The binder covers a mostly helical surface of its target, a carboxymuconolactone decarboxylase family protein from Actinomycetota, where alanines and aromatic side chains lie among charged residues. It is a 79-residue minibinder that meets this surface with helices 1 and 3. All structures and binding outcomes here are computed, not measured.

Target sequence: MREALAALRPAVQRHPGPVRDNRPQAPNTMETFAHHPDLARAFFTFNGHVLFGTTLTARHRQILVLRVATRRKAAYVWAQHVFLARDAGLTDEEIARIAFGPQAPFVDTVERALLRAVDELIDDGAISDETWHMLEAKLGVRQLLDVIFTVGCYETTSWFFRSVEVEVDPGQTE

Starting binder: MSRLEDLKFAVKELFEDAELDFESFIANTKDPEKGEAMKKLRKESREAYEKVKNSEDVAELYKTLDILLKIHKKLMSLV

Predicted structure:
């Protein structure tokens, strides 16, 4: 696991690394990854790019991540990324707008399109032409790819955390 | 009703996360004035959450989320 965690450092770092030691807040998740270190390394390489190597602004990254956490009810992701969103300069009102969704009042056009993109990727598996054109007003191809893959990364993260940190009911397949 | 469930989730998780911070910071603070300020904020947080914990009103939940975020931010400023 120690070598796998090192993969969180991207080849091209565009954002500062995480704040100092966080307490372990997902012990079942880390224990599960320890059984499959090749997967852990691959995932942390991907996640490290999304967090620290992305071509998105930290603000846009946090809008995407918090919206995924809200839609997938991923408590751990939400709790950690509220702090990262504040570090990225989001106000508390802006964080509340993310939970409200793309129809929240006073949302910037591109930022509303980011919220729509998350909802559309979750619901339809693709960004609509309308939302894509709104994003293209300010985002190039690299940023648009980072939008899609940031959502995918945190969808996978959310599925994993919810599956591993939840007790299994008797009589259900584990 | 996905917006309703999104807001209910965000309100509940923020409140519960803030409760963990309140418990830890109040127990560990050495400044009596900060300790009293934290206890006052905790009371405000609990009162705000109590009003909406069973709410099905999107506007009320949205407003309360903003209030709870602000209370938590004030707590973080005391540490």
């Amino acid at each position: 696991m120690r070598e796998a965690l090192a993969a969180l450092r991207p080849a091209v770092q565009r954002h500062p690394g995480p704040v100092r030691d966080n307490r372990p807040q997902a012990p079942n998740t880390m224990e599960t990854f320890a059984h499959h270190p090749d997967l852990a390394r691959a995932f942390f390489t991907f996640n490290g790019h999304v967090l620290f190597g992305t071509t998105l602004t930290a603000r846009h990254r946090q809008i995407l991540v918090l919206r995924v956490a809200t839609r997938r009810k991923a408590a751990y992701v939400w709790a950690q990324h509220v702090f990262l969103a504040r570090d990225a300069g989001l106000t508390d009102e802006e964080i509340a707008r993310i939970a409200f969704g793309p129809q929240a009042p006073f949302v910037d056009t591109v930022e509303r399109a980011l919220l729509r993109a998350v909802d559309e990727l979750i619901d339809d598996g693709a960004i609509s032409d309308e939302t894509w054109h709104m994003l293209e007003a300010k985002l190039g191809v690299r940023q648009l790819l980072d939008v899609i893959f940031t959502v995918g990364c945190y969808e996978t993260t959310s599925w994993f955390f919810r599956s591993v940190e939840v007790e299994v009911d008797p009589g259900q397949t584990e | 009703m996905s917006r309703l469930e999104d807001l209910k989730f965000a309100v509940k998780e923020l409140f519960e996360d803030a409760e963990l911070d309140f418990e830890s910071f109040i127990a560990n603070t050495k400044d009596p004035e900060k300790g009293e300020a934290m206890k006052k904020l905790r009371k405000e947080s609990r009162e705000a959450y109590e009003k909406v914990k069973n709410s099905e009103d999107v506007a009320e939940l949205y407003k309360t989320l903003d209030i709870l975020l602000k209370i938590h931010k004030k707590l973080m400023s005391l540490v």

Each step mutates the incumbent, the best binder so far, and is compared with it.

## Step 1: D66W

Binder D66, in helix 3, only grazes target D92, E93 and A96. The D66W mutant is predicted to bind more avidly than the incumbent, and replaces it. The tryptophan rests against target D92 and E93, probably helping by adding contact and removing a negative charge beside these acids.

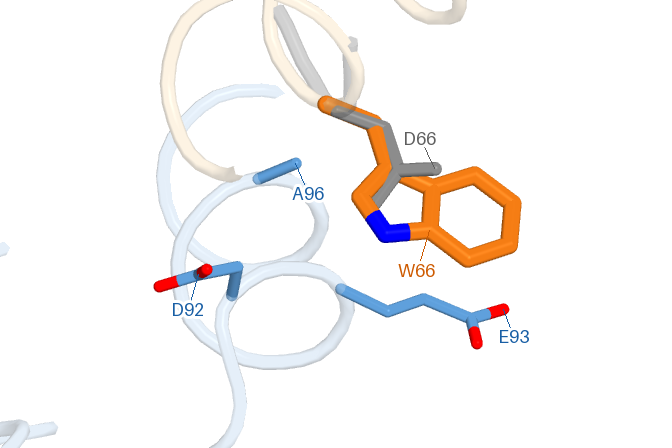
D66W beside target D92, E93 and A96, with the old side chain gray, the new one orange and target residues blue. The close-ups each come from a single predicted structure, whose polar contacts are dashed; some don't hold up in repeat predictions, and the text doesn't count them.

## Step 2: W66I

W66I exchanges the ring lying against target D92 and E93 for a smaller, branched side chain. After this mutation, the binder is expected to hold on far more tightly, and I66 is kept. It contacts target E93 and A96, while binder K70 now reaches target D92. Isoleucine may fit the space better and leave room for the lysine.

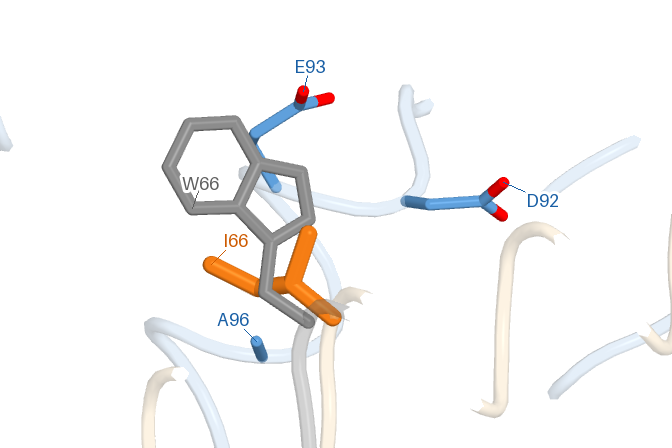
W66I with target D92, E93 and A96.

## Step 3: H72W

Binder H72, in helix 3, touches target F83 and hydrogen-bonds to R86. H72W versus the incumbent: predicted weaker, so H72 stays. Tryptophan contacts target V82 and F83 but lacks the hydrogen bond, and binder D17 loses target A79. The added bulk apparently cannot replace the polar interaction.

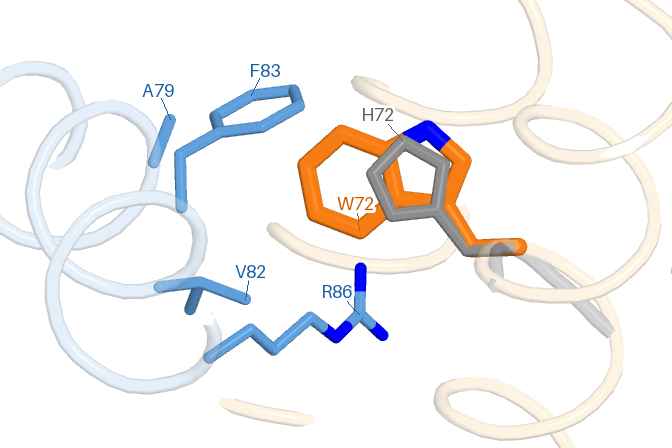
H72W with target A79, V82, F83 and R86.

## Step 4: L14F and L69Y

Binder L14, in helix 1, skims target W78. Binder L69, in helix 3, nestles against target D92, I95 and A96, with a backbone hydrogen bond to R86. The double mutant is predicted to bind far less avidly and is dropped. It cannot be placed reliably on the target, so contacts offer no explanation, and neither mutation can be blamed alone.

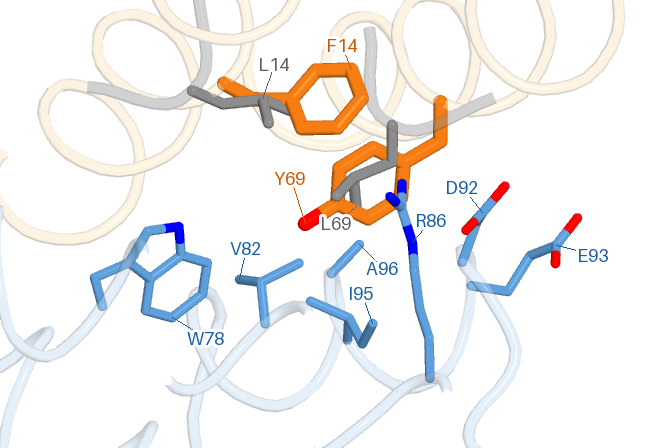
The L14F and L69Y sites with target W78, R86, D92, I95 and A96.

## Step 5: Y62F and K73N

In helix 3, binder Y62 lies against target A96, R97 and F100, while binder K73 brushes target R86 and D92. After both mutations, the modelled hold is about as tight as before, and the incumbent stays. F62 keeps the same partners, and N73 contacts target R86. This suggests that the tyrosine hydroxyl contributes little, though the two effects could cancel.

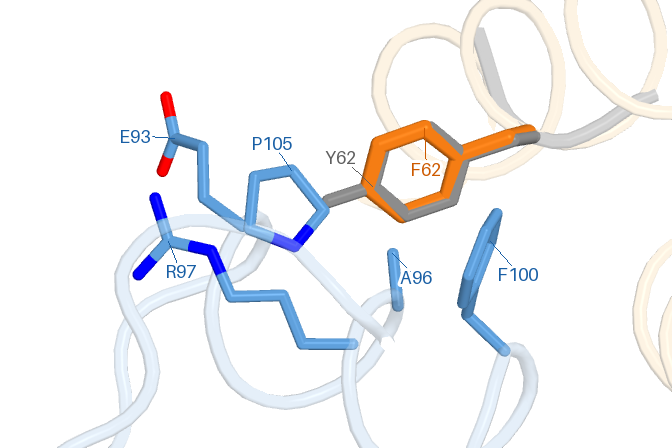
Y62F with target A96, R97 and F100.

## Step 6: M1S and S24E

Binder M1, at the N-terminus, has no lasting target contact, and S24, in helix 1, grazes target P24. M1S with S24E versus the incumbent: predicted stronger, and both are carried forward. S1 hydrogen-bonds to target R71 and K73, and E24 forms a salt bridge with target R23. Both offer oxygen atoms to basic side chains, so either or both could account for the gain.

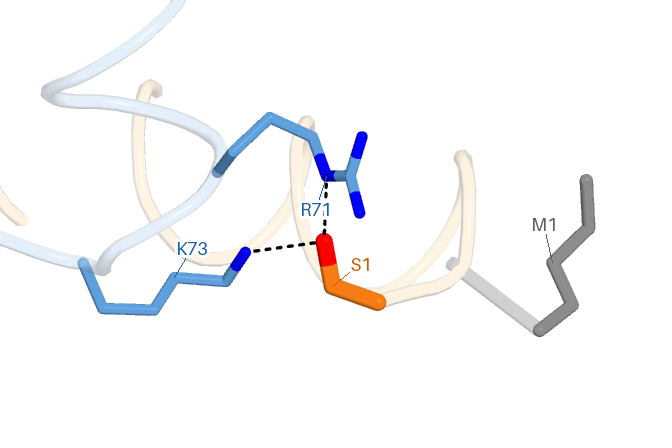
M1S with target R71 and K73, the old binder superimposed on the new pose.

## Step 7: L69H

L69H puts a polar ring in place of the leucine seated against target D92, I95 and A96. The mutant is expected to bind far less avidly, so L69 stays. Histidine touches target V82, D92 and I95 and hydrogen-bonds to R86, but loses A96. Binder K70 gives up its salt bridge to target E93, while binder K73 gains one to target D92. The site seems to prefer an aliphatic side chain.

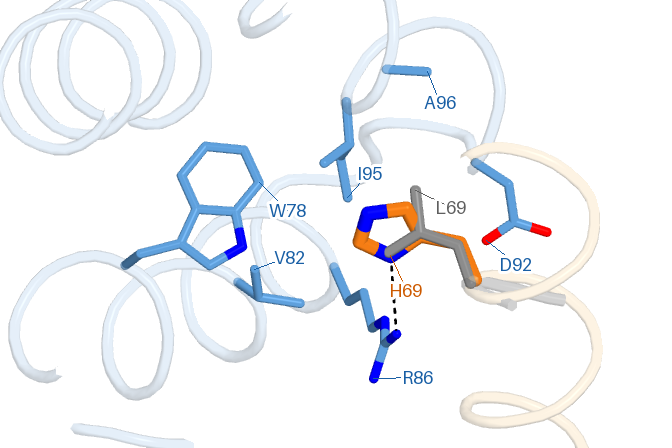
L69H with target V82, R86, D92, I95 and A96.

## Step 8: K70Y and H72E

In helix 3, binder K70 contacts target D92 and forms a salt bridge with E93, while binder H72 engages target F83 and R86. After these mutations, the computed hold is far looser, and neither is kept. Y70 merely brushes target D92, and E72 pairs with target R86 but leaves F83. Binder D17 loses target A79, and binder M76 loses its backbone hydrogen bond to target R20. The new salt bridges, including one from binder K73 to target D92, apparently cannot offset these losses.

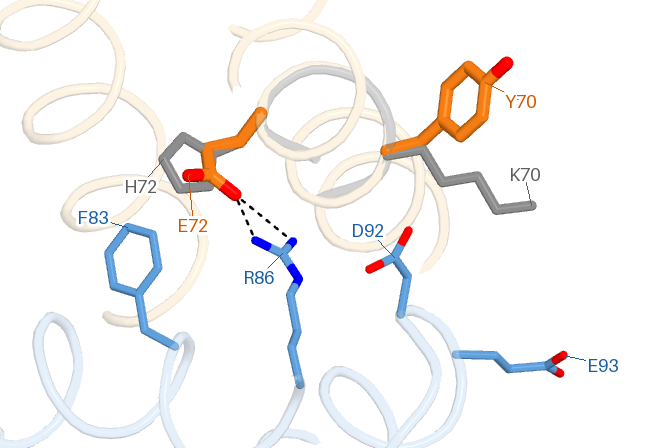
K70Y and H72E with target F83, R86, D92 and E93.

## Step 9: D6Y

Binder D6, in helix 1, forms salt bridges with target R67 and K73 and touches T70. D6Y versus the incumbent: predicted far weaker, so D6 stays. Tyrosine contacts target T70 and hydrogen-bonds to R71, but the original salt bridges and binder S1's hydrogen bonds vanish. Although binder E5 now pairs with target K73, this basic patch seems to need an acid at position 6.

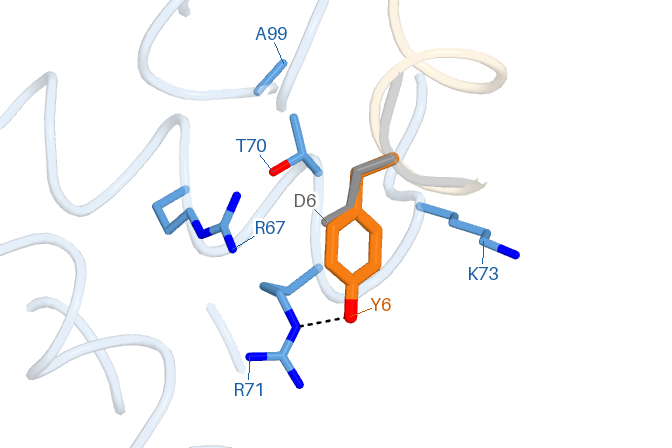
D6Y with target R67, T70, R71 and K73.

## Step 10: F9L

Binder F9, in helix 1, sits among target T70, K73, A74, A75 and W78. The F9L mutant is predicted to bind far less avidly and is set aside. No dependable structure of the complex emerges, so the cause is uncertain. Leucine may be too small to cover the surface that the flat ring spans.

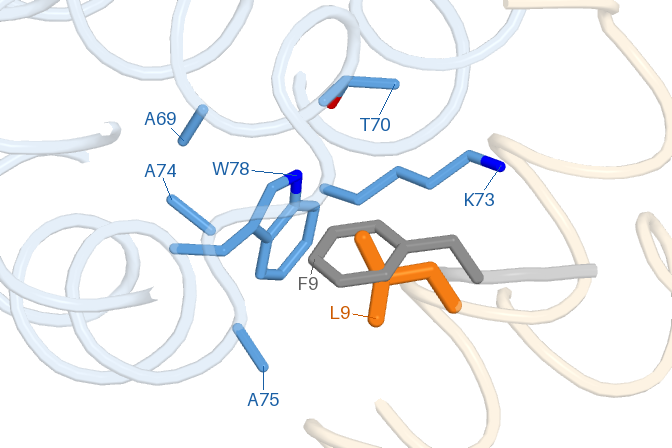
The F9L site with target T70, K73, A74, A75 and W78.

## Step 11: E5R and K70R

Binder E5, in helix 1, lightly touches target K73, and binder K70 engages target D92 and E93. After both become arginine, the binder is expected to hold on more loosely, and the incumbent stays. R5 still only grazes its neighbour, while R70 keeps the salt bridge to target E93 and cedes D92 to binder K73. Binder S1 loses its hydrogen bonds, and binder D21 its salt bridge to target R23. Positive charge near the basic patch may be responsible, but E5R is not tested alone.

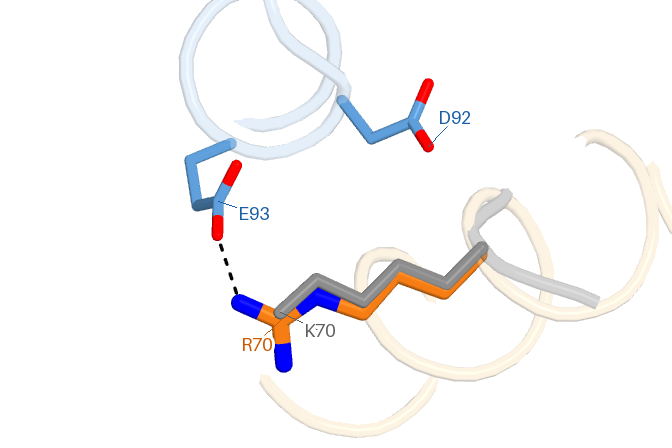
K70R with target D92 and E93.

## Step 12: L7A

Binder L7, in helix 1, leans on target A99 and F100. L7A versus the incumbent: predicted far weaker, so L7 stays. Alanine makes no persistent contact, and binder R3 loses both its packing and its hydrogen bond with target F100, although binder V58 gains contact there. Leucine probably both covers this hydrophobic spot and helps position R3.

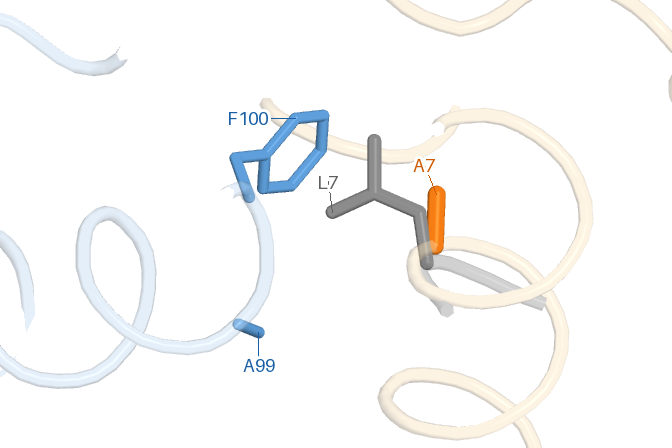
L7A with target A99 and F100.

## Step 13: L20E

Binder L20, in helix 1, has no stable partner on the target. The L20E mutant is predicted to bind much as the incumbent does and is not adopted. Glutamate finds no partner either. The salt bridge from binder D21 to target R23 disappears, suggesting that it matters little.

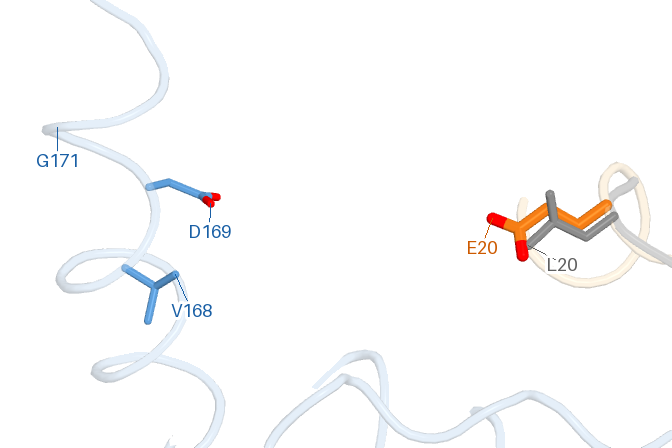
L20E with target V168, D169 and G171.

## Step 14: L20D and F25Y

The unengaged binder L20 now changes along with F25, which rests against target R23 from the same helix. After both mutations, the modelled hold is about as tight, leaving the incumbent in place. D20 stays unengaged, and Y25 only skims target N22. Binder D21 loses its salt bridge to target R23, and binder M76 its hydrogen bond to target R20, so this edge of the interface appears tolerant.

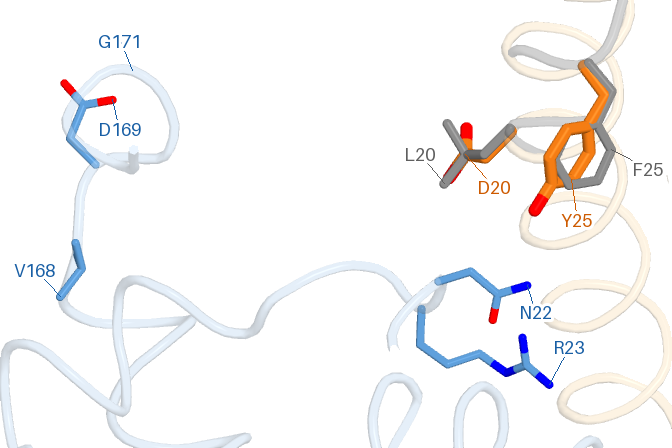
L20D and F25Y with target N22, R23, V168, D169 and G171.

## Step 15: R3Y and E13L

In helix 1, binder R3 lies against target F100 and hydrogen-bonds to its backbone and to Q103, while binder E13 touches target A75. R3Y with E13L versus the incumbent: predicted far weaker, and both are dropped. Y3 touches the same residues without hydrogen bonds, L13 adds target W78, and binder V58 gains target F100. Binder S1 and M76 lose hydrogen bonds to target K73 and R20, respectively, and binder F9 leaves target A74. Losing the arginine's bonds is a plausible cause, but the mutations are not separated.

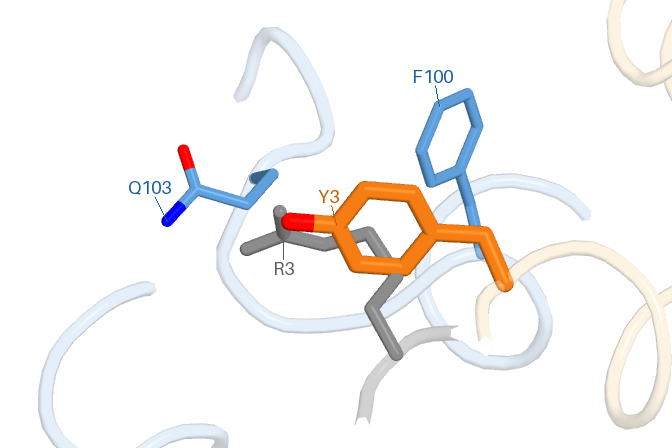
R3Y with target F100 and Q103.

## The resulting design

The best design comes from step 6. It carries M1S, S24E and D66I and is predicted to bind far more strongly than the start, with a confidently modelled interface.

Final binder: SSRLEDLKFAVKELFEDAELDFEEFIANTKDPEKGEAMKKLRKESREAYEKVKNSEDVAELYKTLIILLKIHKKLMSLV

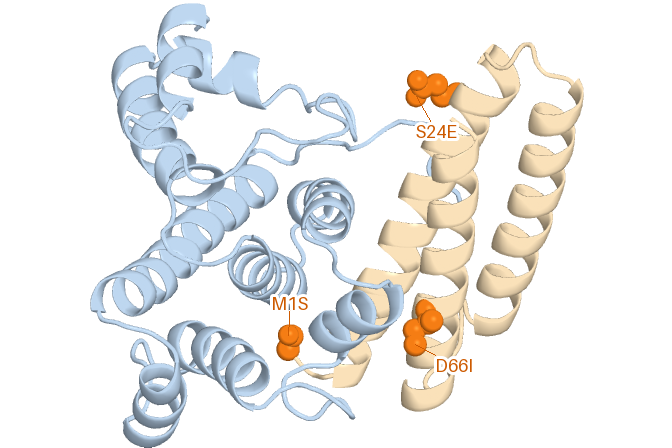
The final complex, with the target pale blue, the binder pale orange and side chains that differ from the start as orange spheres.

## What the target wants

Along binder helix 1, the predictions favor an acid at position 6 for target R67 and K73, leucine at 7 for target A99 and F100, and phenylalanine at 9 beside target W78. Serine at 1, arginine at 3 and glutamate at 24 are supported only by paired mutations.

Along helix 3, they favor aliphatic side chains near target A96, with isoleucine at 66 and leucine at 69, plus histidine at 72 to engage both target F83 and R86. Lysine at 70 appears to suit target D92 and E93. Either tyrosine or phenylalanine seems acceptable at 62, and positions 20 and 25 look permissive.

The predictions argue against shrinking binder residues 7 or 9, trading the acid at 6 for a ring, or placing aspartate at 66, a polar ring at 69 or tryptophan at 72.